# Reshaping a minibinder against a Streptomyces MBL fold metallo-hydrolase

The target is a Streptomyces hydrolase with the metallo-β-lactamase (MBL) fold. Its binding site is a set of strands bearing hydrophobic side chains, bordered by histidines and charged residues.

Target sequence: MRIHHLNCGSLRKIPPLGTEPTADVAHRERAAVCHCLLIETDSDGLVLVDTGLGTADLRHPERSLGADWVAYARPALDPEESALRQVVRLGYAPRDVRHIVLTHLHRDHTGGLPDFPHARVHVHPDEYRSVTDSAAPHHRHSLDRFMSAHRAHHPC

Starting binder, 90 residues: SSEEEEIKEDIQRAVRLFKNLSEIIEKMANGFNEPYSIEDVIALVKDGIEFIRKLIEEKGDKLSEEQLEYLRILIIVLEAILKYLEEQAS

Computed backbone of the complex, before any changes:
Amino acid sequence: MRIHHLNCGSLRKIPPLGTEPTADVAHRERAAVCHCLLIETDSDGLVLVDTGLGTADLRHPERSLGADWVAYARPALDPEESALRQVVRLGYAPRDVRHIVLTHLHRDHTGGLPDFPHARVHVHPDEYRSVTDSAAPHHRHSLDRFMSAHRAHHPC
Amino acid sequence: SSEEEEIKEDIQRAVRLFKNLSEIIEKMANGFNEPYSIEDVIALVKDGIEFIRKLIEEKGDKLSEEQLEYLRILIIVLEAILKYLEEQAS
Repeated sequence: MRIHHLNCGSLRKIPPLGTEPTADVAHRERAAVCHCLLIETDSDGLVLVDTGLGTADLRHPERSLGADWVAYARPALDPEESALRQVVRLGYAPRDVRHIVLTHLHRDHTGGLPDFPHARVHVHPDEYRSVTDSAAPHHRHSLDRFMSAHRAHHPC
Repeated sequence: SSEEEEIKEDIQRAVRLFKNLSEIIEKMANGFNEPYSIEDVIALVKDGIEFIRKLIEEKGDKLSEEQLEYLRILIIVLEAILKYLEEQAS
């Protein structure tokens, strides 16, 4: 079993004013990464844990992620950070990603789902139920991506 | 039946354990403070793997194919996390 630790999205988050003691942008900025795991299994192909930002997110960030989120999260928008590009660069075929395990249904965990349309997507019903019960636009965005992947492969 | 409810609760416990560990590891990777040492997290991952293995072994004939696949994939992920943490602790 071989394990690859991937950064699938470099972020420089700027929390809203009123959550910091100072208005200075540089002082409020927080670095973060969309951490993903790519696991080479003995018999189940590749398992990808979370998907970070995907090809569409990195190419068309405001359309795919929303302008407000882009202003907040300030992604580096490096196309080489997509899980798809890293899978290929490591010498694997994208179709060998047989399983995707999601830890959350947030836009920065689901962005790569369209890049792996053949993968079976695993997420617990409580996480799905939490998103479907919400009216918030960011939950709906993540739900739309999950539903698109769900039509190809189902978590049960 | 009470057996069906117990199985449902056992699966929910496995999922909550995985989600909690994933959040801890994400926070550690992003440099946020955690109340747990790396050795504490290693112990939690080992306990989680053992719990899920016992659930499959003792109640696997009561689980759906989809539930079994999910639990087996979680074990694979937790074993990968454990290997990573043990390398960091060396």

The binder met this site with helices 1 and 3. All structures and effects on binding described here came from a structure prediction model, not from laboratory tests. Each variant was built on the current lead, at first the starting binder, and compared with it.

## Helix 3 and the target's N-terminal strands

When Glu23→Asn/Glu69→Asp/Ala80→Val was introduced, the complex was predicted to be weaker. Asn23 no longer reached target His104, and Asp69 kept the salt bridge to target Arg120 but left His122. Val80 added target Met1 to its neighbours Ile3 and Ile39, yet the pose shifted, perhaps to accommodate its bulk.

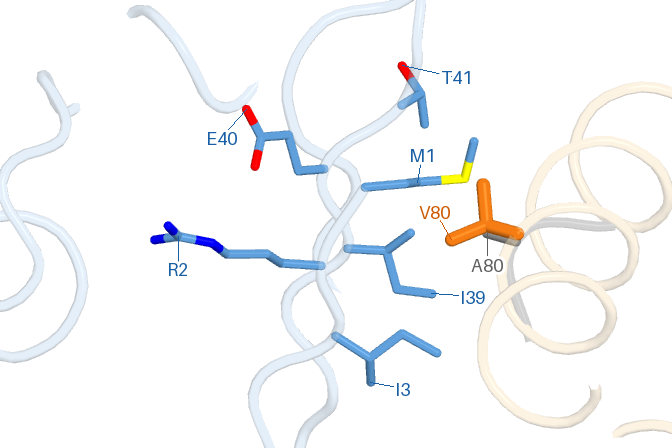
Ala80→Val near target Met1, Ile3 and Ile39, with the old binder laid onto the new pose, the old side chain gray, the new one orange and target residues blue. These views use one predicted model apiece and draw its polar contacts as dashes; a bond that most other predictions lack is treated as absent in the text.

As a result of Glu23→Tyr/Asn30→Leu/Val77→Leu, much predicted affinity was lost. No reliable binding arrangement emerged, so new contacts could not be read. The original side chains had rested on target His104, Ala32, and Ile39 and Val49, respectively.

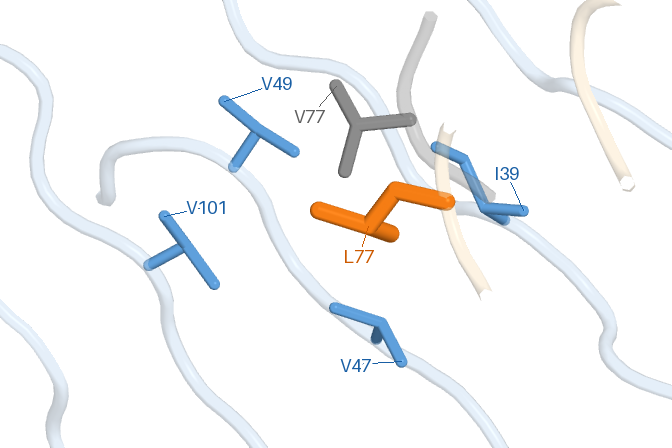
Val77→Leu with target Ile39, Val47, Val49 and Val101.

Carrying Gln12→Tyr/Glu66→Leu/Ile76→Phe, the binder was predicted to attach far less firmly. Tyr12 reached target Asp126, Leu66 stayed unengaged, and Phe76 spread from target Thr41 onto Met1, Ile39 and Val47. These added contacts do not explain the drop.

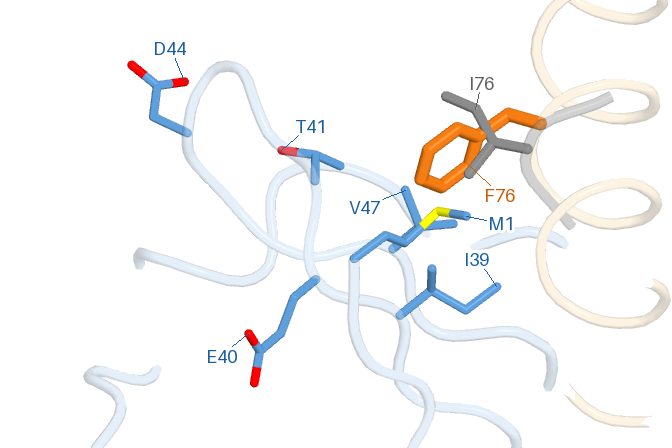
Ile76→Phe among target Met1, Ile39, Thr41 and Val47.

## Helix 1 and the hydrophobic patch

When Lys19→Glu/Ala80→Gly was introduced, the modelled complex was about as tight as before. Glu19 gave up the salt bridge to target Glu127, and Gly80 only grazed target Met1 and Ile3. New packing of binder Ile25 and Glu26 on target His35 may have compensated. The current lead stayed.

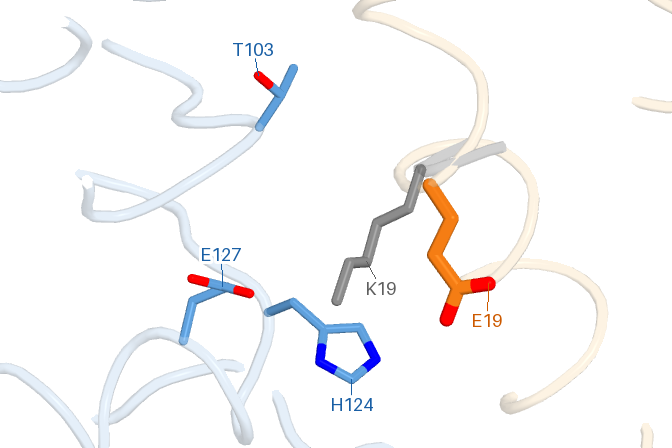
Lys19→Glu beside target Thr103, His124 and Glu127.

As a result of Ile73→Phe/Val77→Ile, predicted affinity fell. Phe73 kept target Val47 and His99 and added Asp44 and His122, while Ile77 extended to target Val101. However, binder Glu23, Asn30 and Ile76 lost packing, suggesting that the extra bulk disturbed how the helices sat.

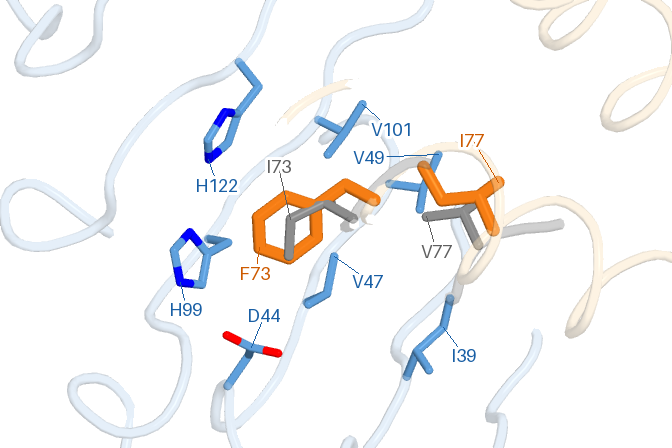
Ile73→Phe/Val77→Ile with target Ile39, Val47, Val49, His99 and Val101.

Carrying Lys19→Tyr/Glu23→Tyr/Val77→Leu, the binder was expected to hold less firmly. Tyr19 traded its salt bridge for packing on target His124 and Asp126, and Tyr23 found no lasting partner. Leu77 left target Ile39 and Val49 for Val101 alone, so leucine's shape may suit this patch poorly.

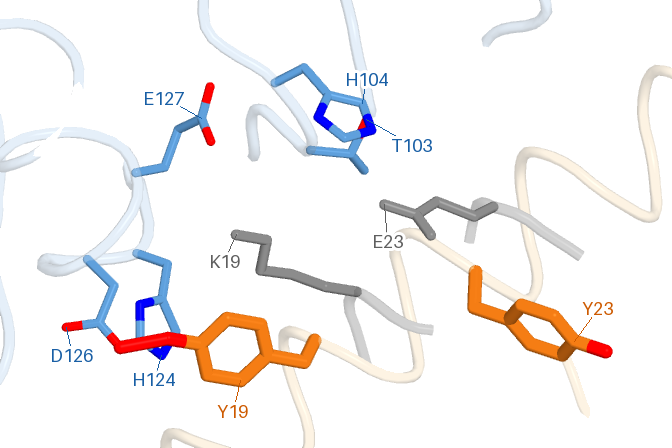
Lys19→Tyr/Glu23→Tyr near target His104, His124, Asp126 and Glu127.

When Asn30→Tyr/Ile73→Phe/Ile76→Leu was introduced, the computed complex was weaker. Tyr30 lay on target Asn7, Val33 and His35 but lacked asparagine's hydrogen bond to the Val33 backbone. Phe73 again reached more residues, and Leu76 stayed on target Thr41. The pose shifted, possibly to make room for the rings.

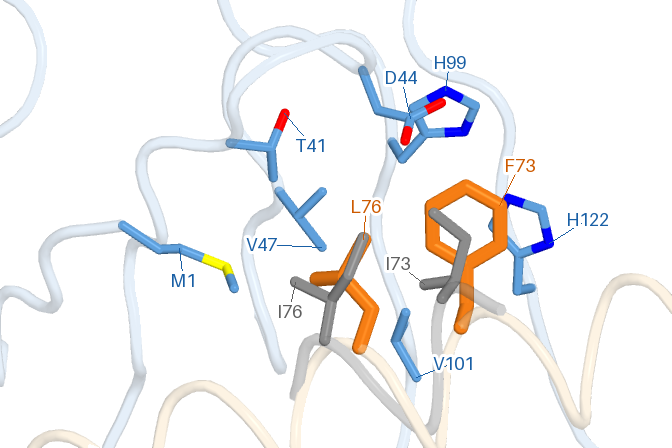
Ile73→Phe/Ile76→Leu with target Thr41, Val47, His99, Val101 and His122.

## The polar borders of the site

As a result of Val15→Thr/Glu66→Gly, predicted affinity was essentially neither gained nor lost. Threonine, similar in shape to valine, still leaned on target His124. Glu66 had no regular partner to lose, and glycine merely brushed target His153. Neither swap was kept.

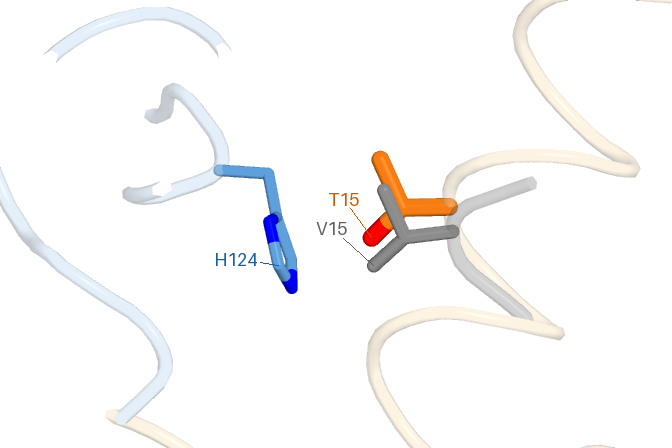
Val15→Thr against target His124.

Carrying Glu69→Lys/Glu79→Asn, the binder was predicted to attach less firmly. Lys69 replaced a salt bridge to target Arg120 with neighbouring positive charges, a likely source of repulsion. Asn79 gave up only a faint touch on target Met1.

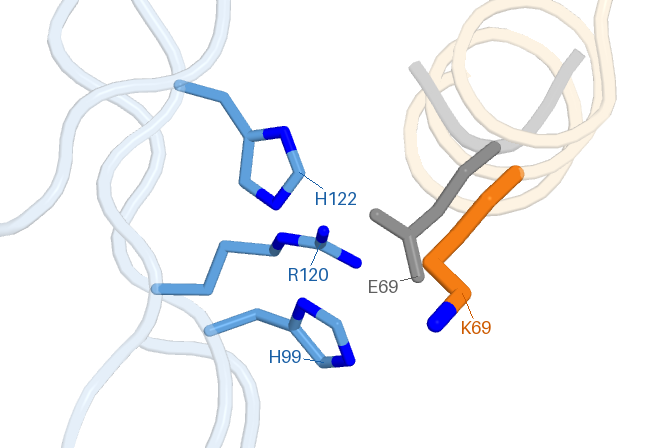
Glu69→Lys near target His99, Arg120 and His122.

When Asn30→Met/Ile73→Thr was introduced, the complex was predicted to be far weaker, and no trustworthy pose was found. Methionine lacks the amide with which Asn30 had bonded to the backbone of target Val33. Threonine offers less hydrophobic surface than Ile73 had laid on target Val47 and His99. Either change could have contributed.

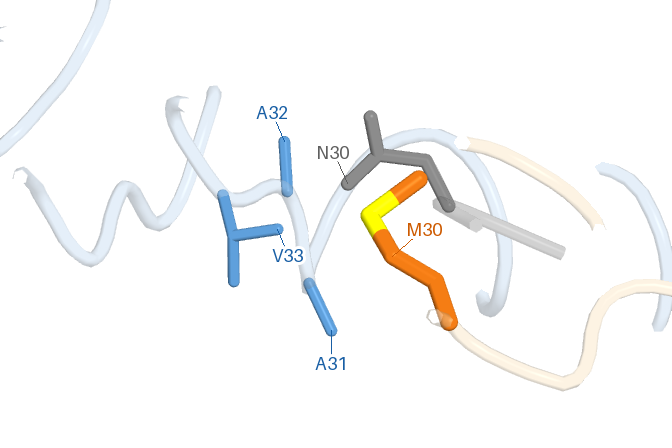
Asn30→Met beside target Ala31, Ala32 and Val33.

As a result of Gln12→Lys/Pro35→Lys/Glu66→Asp, predicted affinity was gained. None of these positions had steadily touched the target, and the lysines still did not. Asp66, however, formed a salt bridge with target Arg120 and a hydrogen bond with His153. The shorter acid plausibly placed its charge better, although it was never tested alone. Despite losing the bridge from binder Lys19 to target Glu127, this variant became the current lead.

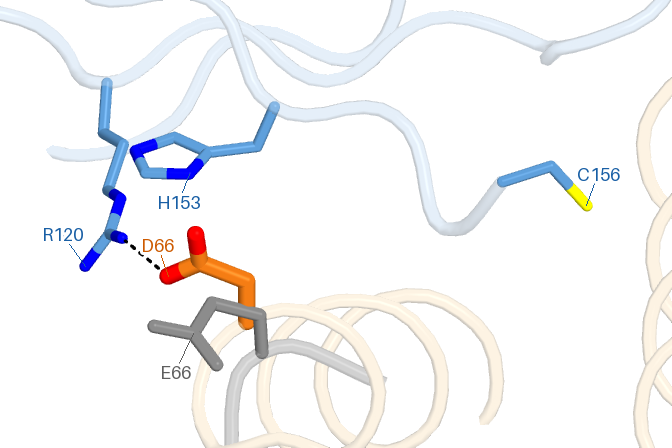
Glu66→Asp with target Arg120, His153 and Cys156.

## The central sheet and its histidine rim

Carrying Val77→Ile/Tyr84→Glu, the binder was predicted to attach more firmly. Ile77 kept target Ile39 and Val49 and added Val47 and Val101. Glu84 retained tyrosine's packing on target Ile3 and hydrogen-bonded to His5. Ile77 had earlier fared worse alongside Phe73, so its value may depend on its neighbours. Both swaps entered the current lead.

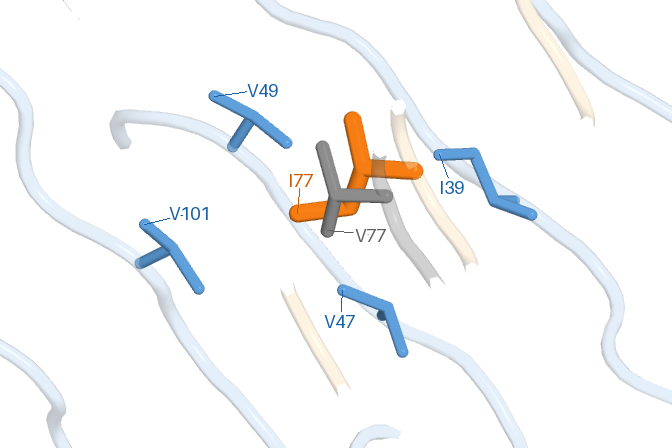
Val77→Ile among target Ile39, Val47, Val49 and Val101.

When Glu69→Arg/Tyr70→His was introduced, the modelled complex was weaker. Arg69 preserved the packing on target His99, Arg120 and His122, but faced Arg120 with a like charge instead of a salt bridge, probably at a cost. The smaller His70 kept target His122 and lost Pro155.

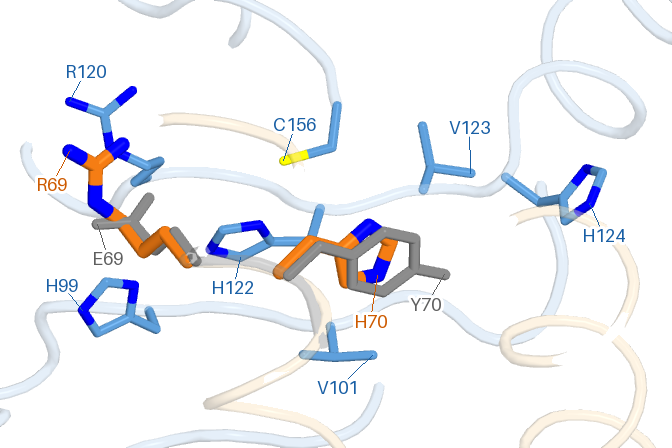
Glu69→Arg/Tyr70→His near target His99, Arg120, His122 and His124.

As a result of Ile11→Val/Lys12→Thr/Lys83→Arg, predicted affinity hardly changed. Thr12 added a hydrogen bond to target His124, on which Lys12 had come to rest. Positions 11 and 83 only skimmed the target before and after, which may explain their tolerance. The current lead was retained.

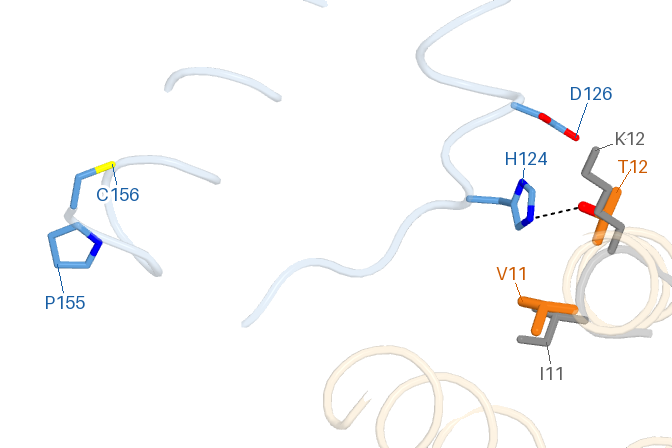
Ile11→Val/Lys12→Thr with target His124, Asp126, Pro155 and Cys156.

Carrying Ser22→Ile/Ile25→Val/Asn30→Gln, the binder was expected to hold more firmly. Asn30 had by now been only grazing target Val33, whereas the longer Gln30 packed against it and hydrogen-bonded to target His35. Ile22 and Val25 made only light contact, and binder Lys19 gained a hydrogen bond to the backbone of target Thr103. Glutamine's reach was a plausible contributor, though no swap was isolated. All three were kept.

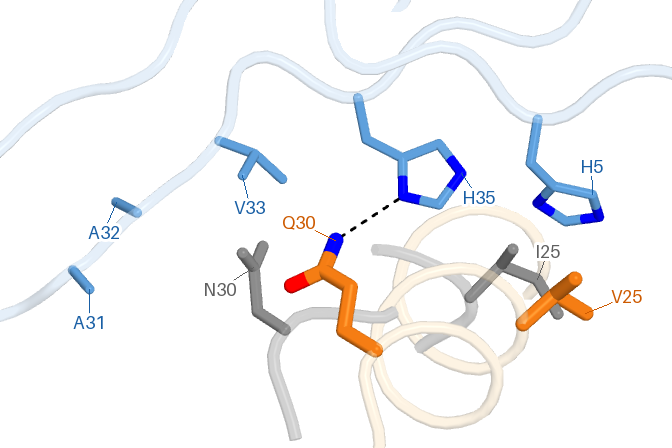
Ile25→Val/Asn30→Gln near target His5, Val33 and His35.

## What the target wants from a binder

The best design carried Gln12→Lys/Ser22→Ile/Ile25→Val/Asn30→Gln/Pro35→Lys/Glu66→Asp/Val77→Ile/Tyr84→Glu. It was predicted to bind far better than the starting binder, with a confidently modelled interface.

Final sequence: SSEEEEIKEDIKRAVRLFKNLIEIVEKMAQGFNEKYSIEDVIALVKDGIEFIRKLIEEKGDKLSEDQLEYLRILIIILEAILKELEEQAS

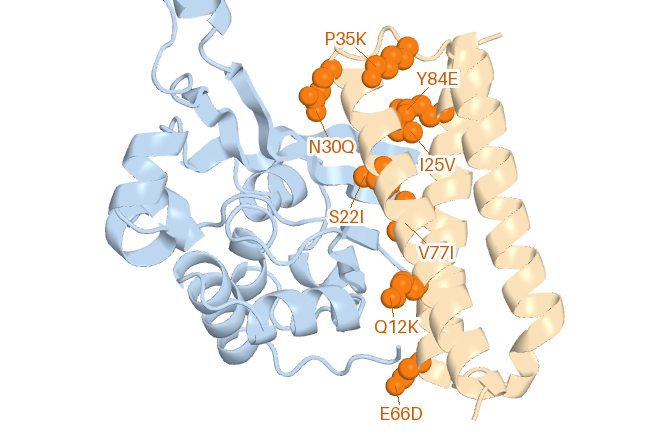
The final complex, with the target pale blue, the binder pale orange and side chains that differ from the start as orange spheres.

The predictions favored a closely fitted hydrophobic centre. Binder Ile77 covered target Ile39, Val47, Val49 and Val101, supported by Phe18 on Val101, Ile73 on His99, Ile76 on Thr41 and a small Ala80 on Met1 and Ile39.

Around that centre, they favored polar partners: binder Asp66 and Glu69 for target Arg120, Glu84 for His5, and Gln30 for His35. Binder Tyr70 lay along target His122, Val123 and Pro155. Binder Lys12 and Lys19 ended up paired with target Asp126 and Glu127, though each had been replaced in a variant with little predicted effect.

The models disfavored variants with a positive charge at binder position 69, phenylalanine at 73 or 76, threonine at 73, leucine at 77, valine at 80, or leucine, methionine or tyrosine at 30. Because these swaps all came in combinations, each warning is an inference. Overall, the predictions favored matched shape and charge over larger side chains that simply touched more of the target.